# Side-chain changes in a minibinder against a pentapeptide repeat protein

The target is a bacterial pentapeptide repeat-containing protein, possibly a single domain of it. The site lies toward its N-terminus, where helices and adjoining loops present hydrophobic side chains among charged ones.

Target sequence: MVSERSLQRLRELIQRIVEAETDDFFELAKIAGLDPAKDFSTADLSGLDLRSAQLAGANFIATNLSQANLANANLANASFINASLVGATLINVNLNNASLVSADMMGVNLVRAQMLSANFTGANMTKANLNHVDLRRAVLIGCKLDHATLHLASLNHVDLRRSSLTSVDFAGANLYGTNLSNADLRWANLSDANLAGATFEKTLLGGNQGLTREVVADLKRRGAIFES

Starting binder, 88 residues: SLEEKARQVYEMLLSFFKIKSIVDKIEDFEVEYEKDGDKRSYLFYITLKSGVALVVEVVEEDGEEKLRLYRYNEEKKTRFLLWEVDIS

Here is the predicted structure of the unmutated complex.
Amino acid sequence: MVSERSLQRLRELIQRIVEAETDDFFELAKIAGLDPAKDFSTADLSGLDLRSAQLAGANFIATNLSQANLANANLANASFINASLVGATLINVNLNNASLVSADMMGVNLVRAQMLSANFTGANMTKANLNHVDLRRAVLIGCKLDHATLHLASLNHVDLRRSSLTSVDFAGANLYGTNLSNADLRWANLSDANLAGATFEKTLLGGNQGLTREVVADLKRRGAIFES
Amino acid sequence: SLEEKARQVYEMLLSFFKIKSIVDKIEDFEVEYEKDGDKRSYLFYITLKSGVALVVEVVEEDGEEKLRLYRYNEEKKTRFLLWEVDIS
């Protein structure tokens, strides 16, 4: 026999869900007493509509969020270590101080995201749309950004050491003080990018757009290696 | 038995859905039985007029019996666990 206490608890949960008259995933999770800091790791949340969700500090370690819609969500301080965000929509998100270490973010849409001091070490952002993002002081060591767009992005003081940036579009991006040591920037578009104070020690370049002969000479003095 | 526990849950849900403030918000209610190897489940699909889909599961697996509530996404055929209790 199922205990009366268990039946009563189930009935109370369903009643609260029915009476809430909402289809918002996180409102319903709160009714069930789920803790975002612990309860979403390893979960399959793929394809969910999570727009405008208030998820600061949430634990998404190893979570499947592929194709999820997180537009306008607050994800400050959240963890996405080893998560899948493949093809997810993250337009206008707050990811300040979030950890995305080793996340798979291929093809993600991060347009206008705030990612101040976020950690993307080893993340795959191949073909991501990062136009107009704020990445100031972020860590992107060893990340993959091949074929990504970062048009007009703010990358001041970003750590991009050992990153793969082939064919990346940095048009109009602010790379002031960015560390590009040992990064691969072949075929990147650097038109109108601010390269002042950026570090290019052993940075691989070649086939680039937007570099004058004077700028090329300067980057070589900073230690860049130009392939033909 | 698992069948008796499922009947308890079924009767509770039917009684609950007859409450006046609740009945007007229920769109559909269906029951299924599934067996997959050593796992046996009675599944109670509840669709609300709001568009929310829930599943209640009475399950036996690996010698344990549990009562579960899920949020169900009909388009993706995915279930997200909201709550569970051991009913062995």

All structures and outcomes here are computed, and no experiment supports the statements about binding. Each step mutates the reference, the best design up to that point, and is compared with it.

## The helical face and neighboring strands

The first step changes L to F at binder position 81, in strand 5, where leucine only grazes target L34. The variant scores below the reference and is dropped. Phenylalanine stays just as marginal to L34, so the contacts do not explain the loss.

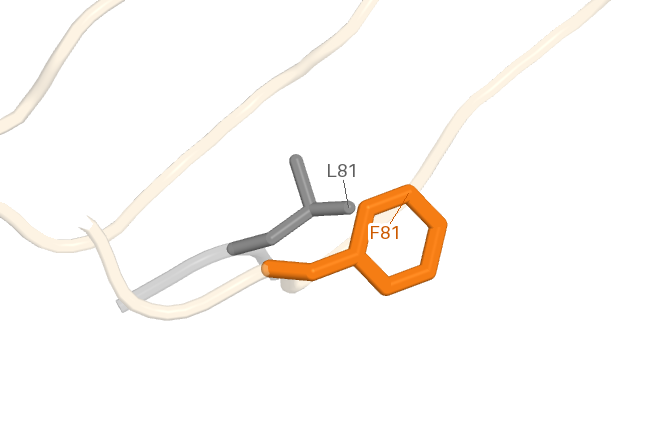
L to F at position 81, with the old side chain gray and the new one orange; target residues, blue in the close-ups, are too distant to appear here. In every panel, a dashed line is a polar contact in that particular model; a bond that most other predictions lack is treated as absent in the text.

Next comes K to I at position 25, in helix 2, where lysine rests against target V18 and forms a salt bridge with target E21. The calculation disfavors the mutation. It yields no reliable placement of the binder, so new contacts are unknown, but removing the charge that pairs with E21 is a plausible cause.

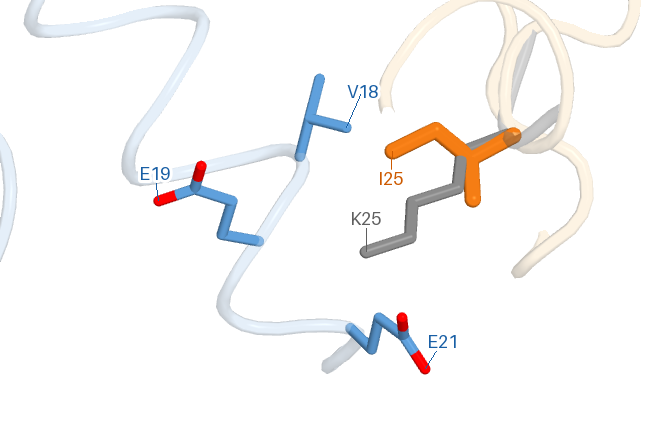
K to I at position 25, overlaid on the reference pose, with target V18, E19 and E21.

Two mutations in strand 2 follow together, I to W at position 46 and L to F at position 48. The isoleucine hardly reaches target I14, while the leucine lies against target V18. Predicted binding is about the same, and neither is kept. W46 now meets I14 and F48 retains V18. Binder Q8, I22 and S50 gain contacts while binder V52 loses target L28, so the extra bulk seems to rearrange packing without net benefit.

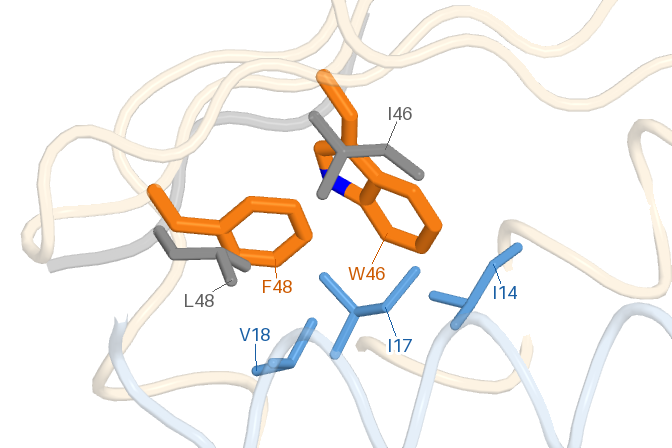
I to W at position 46 and L to F at position 48, with target I14, I17 and V18.

In helix 1, M to W at position 12 replaces a side chain lying against target L10 and R11. This design is predicted to bind worse and is set aside. Its bound arrangement is uncertain, though the rigid indole may be too large for a space that flexible methionine fits.

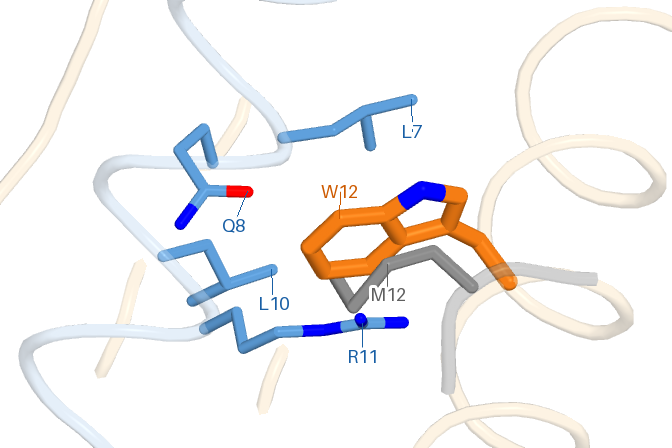
M to W at position 12, with target L7, Q8, L10 and R11.

The same helix then receives F to L at position 16 and K to E at position 18. The phenylalanine contacts target R11, I14 and Q15, and the lysine has no stable partner on the target. The modelled interaction gets stronger, and both mutations enter the reference. L16 keeps the same partners, E18 also lacks a steady contact, and binder I22 gains target Q15 and E19. A smaller side chain may let the helices settle together, or the charge reversal may help; the step cannot separate the two.

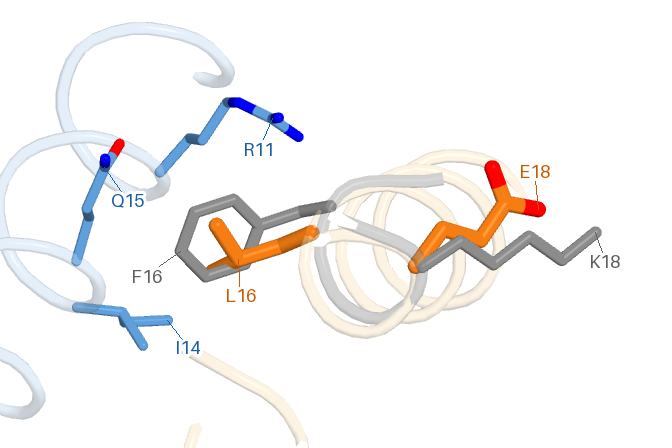
F to L at position 16 and K to E at position 18, with target R11, I14 and Q15.

## The sheet and the loops

The next step combines L to E at position 48 with F to V at position 80. Binder L48 touches target V18, and binder F80, in strand 5, spans target F25, L34, F40, A43 and L45. The pair is inferior by the score and is discarded. E48 still meets V18, while V80 reaches only F25 and L45. Contacts also shift elsewhere, including loss of the hydrogen bond from binder R71 to the backbone of target D23. A carboxylate against hydrophobic V18 could be costly, although neither mutation is isolated here.

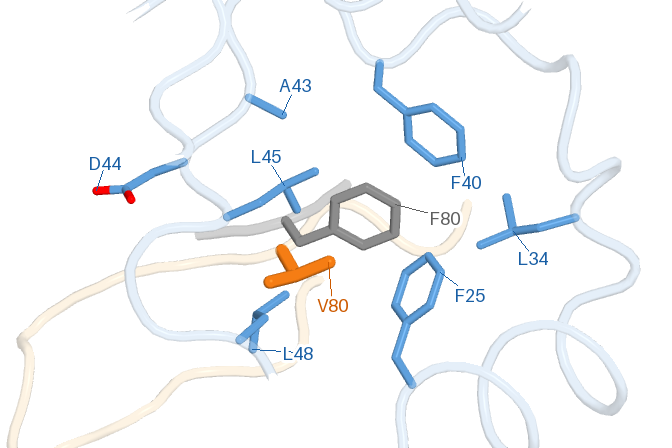
F to V at position 80, with target F25, L34, F40, A43, D44, L45 and L48.

K to T at position 76 alters a loop residue that skims target G47. The result is level with the reference, which stands. Threonine sits more closely against G47, but glycine has no side chain and probably offers little surface to bury.

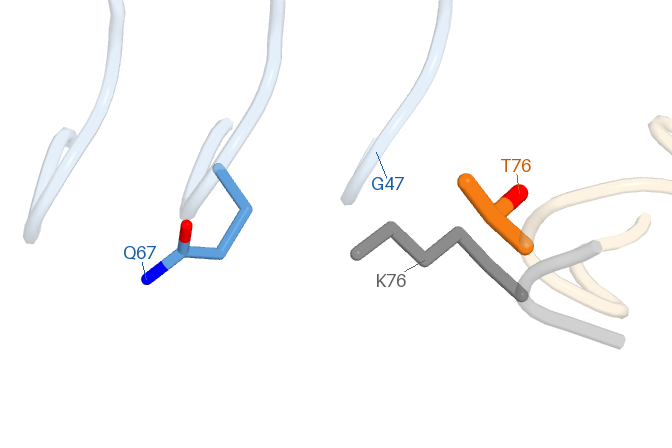
K to T at position 76, with target G47 and Q67.

I to M at position 46 revisits the faint contact with target I14. The calculation shows no clear preference, so isoleucine stays. Methionine reaches I14 and binder S50 meets target E21, but as with tryptophan, closer contact here brings no evident gain.

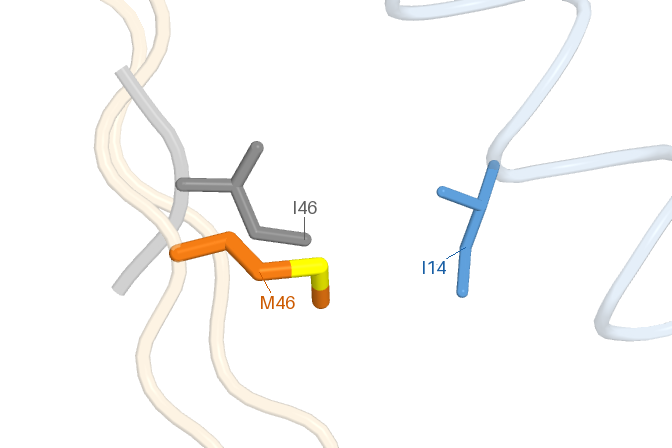
I to M at position 46, with target I14.

In the loop after helix 1, I to Y at position 19 replaces a residue at the fringe of target R11. The modelled interaction is essentially unchanged, and the mutation is not retained. Tyrosine only brushes target R11 and Q15, while binder S21 gains a hydrogen bond to target E19. Such a bond may add little if water competes for both partners.

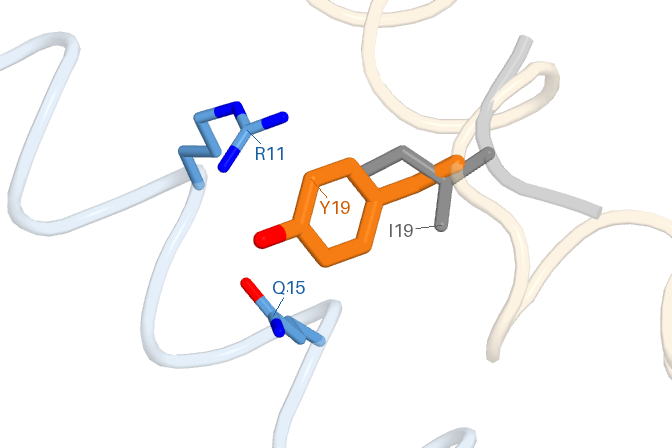
I to Y at position 19, with target R11 and Q15.

Strand 4 is next, with R to Y at position 71. The arginine hydrogen-bonds to the backbone of target D23 and leans on target L28. The variant scores above the reference and replaces it. Tyrosine gives up that bond but contacts target F25, L28 and L48, and binder L82 gains target A29. An aromatic ring probably suits this hydrophobic patch better than a charged group does.

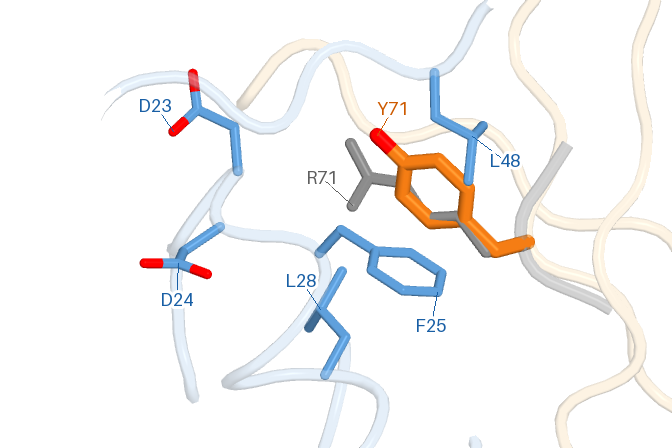
R to Y at position 71, with target D23, D24, F25, L28 and L48.

F to V at position 80 is now made alone, in a reference where phenylalanine touches target F25, L34, F40 and L45. The mutation is favored by the calculation and carried forward. Valine keeps F25 and L45, binder N73 gains target L48, and binder L82 loses target A32. Valine's preference for strands, or an easier fit beside binder Y71, may outweigh the lost contacts. This points toward the glutamate as the liability in the earlier pair, although that design also lacks Y71.

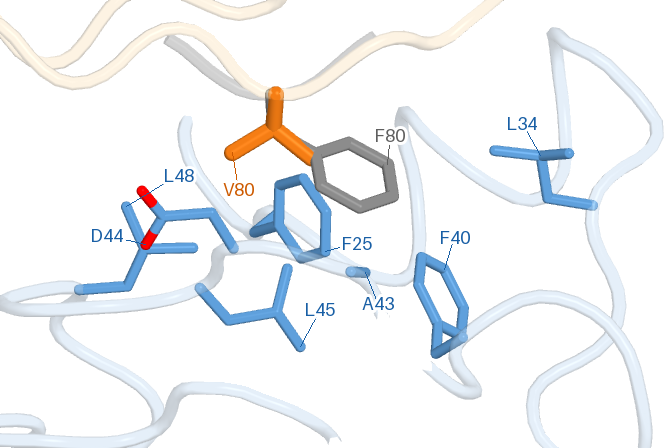
F to V at position 80, with target F25, L34, F40, A43, D44, L45 and L48.

## Contacts along the target's first helix and at the rim

M to S at position 12 shortens the side chain that meets target L10 and R11. The two designs score about equally, and methionine remains. Serine touches target L7 and hydrogen-bonds to R11, while binder Q8 loses target L7 and binder L16 loses target Q15. The polar bond may offset lost packing, and the position appears to tolerate shrinking better than the bulk of tryptophan.

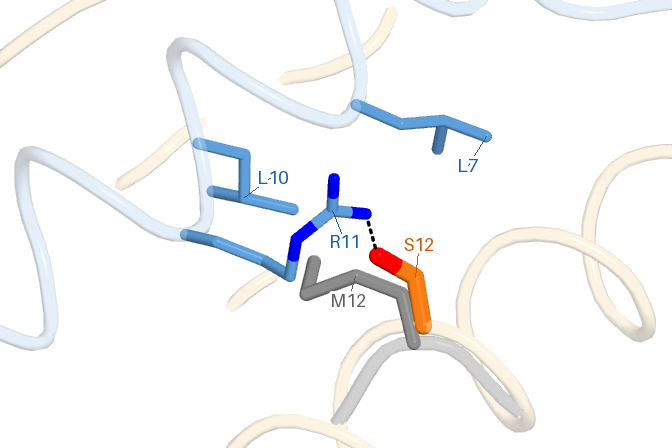
M to S at position 12, with target L7, L10 and R11.

In helix 2, I to V at position 22 trims a residue contacting target Q15, V18 and E19. Predicted binding holds steady, leaving the reference in place. Valine keeps Q15 and V18, binder S21 takes up E19, and binder I26 reaches V18, while binder V56 loses target L10. Neighbors seem to compensate for the missing methyl group.

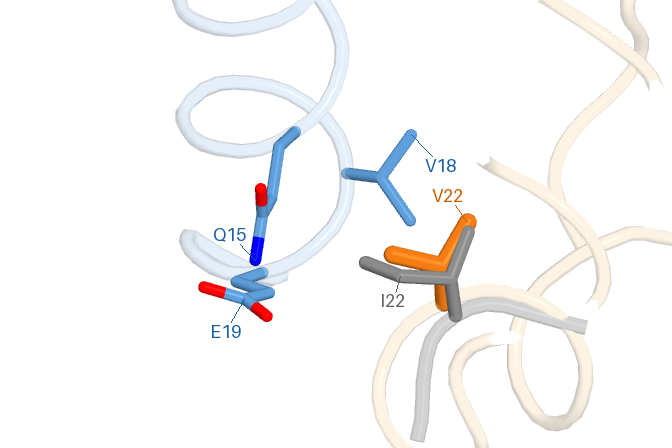
I to V at position 22, with target Q15, V18 and E19.

Another step pairs I to V at position 19, in slight contact with target R11, and L to I at position 48, against target V18. The outcome is neutral by the score, and neither is adopted. V19 remains peripheral and I48 preserves the V18 contact, while binder S21 and I26 again reach target E19 and V18, respectively. Both exchanges conserve aliphatic character, which likely explains the tolerance.

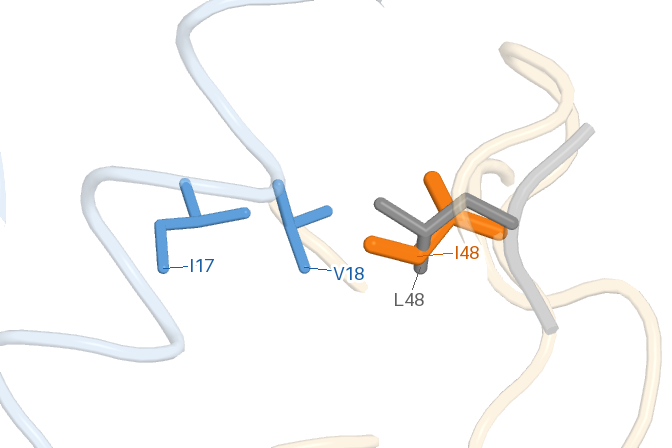
L to I at position 48, with target I17 and V18.

S to E at position 15 is then combined with L to W at position 81. The original residues make only glancing contact with target R11 and L34, respectively. The modelled interaction gets weaker, and the pair is rejected. E15 forms no salt bridge with R11, while W81 does settle against L34. Since phenylalanine at 81 is also disfavored, an aromatic residue may fit poorly there, but the glutamate could contribute too.

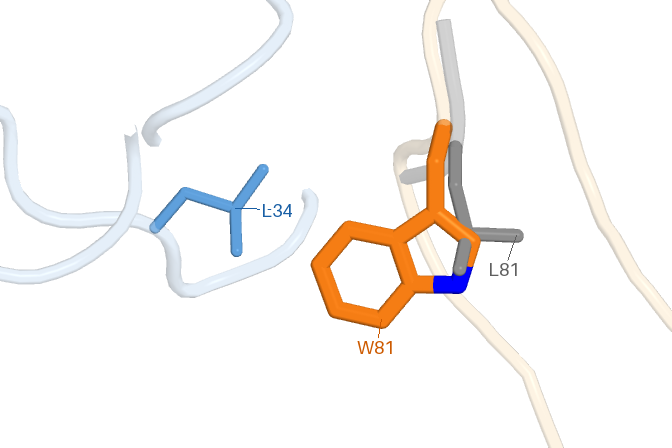
L to W at position 81, with target L34.

## The whole interface

The best design carries F to L at position 16, K to E at position 18, R to Y at position 71 and F to V at position 80. It scores far above the starting binder, and its interface is predicted with confidence.

Final sequence: SLEEKARQVYEMLLSLFEIKSIVDKIEDFEVEYEKDGDKRSYLFYITLKSGVALVVEVVEEDGEEKLRLYYYNEEKKTRVLLWEVDIS

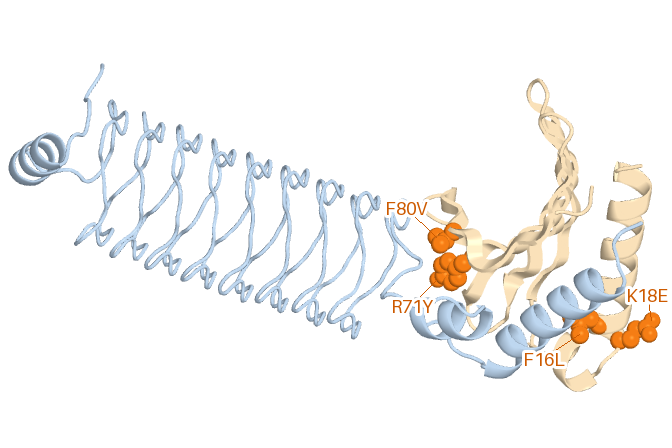
The final complex, with the target pale blue, the binder pale orange and the side chains that differ from the start as orange spheres.

The predictions favor a largely hydrophobic binder surface along the target's first helix. Binder M12, L16, I22, L48, L54, V56, L67, L69 and W83 cover target L10, L13, I14, I17 and V18, while binder K5, Q8 and I87 hold the target's N-terminus. At the patch formed by target F25, L28, L45 and L48, the preferred combination is an aromatic residue at binder position 71 and a compact, branched one at 80.

The calculations also favor keeping lysine at binder position 25, near target E21, and probably a nonpolar side chain at 48. They argue against tryptophan at 12 and aromatic residues at 81, and show no reward for closer contact at 46 or 76. In these models, matching a side chain's shape and polarity to its patch appears to matter more than adding bulk.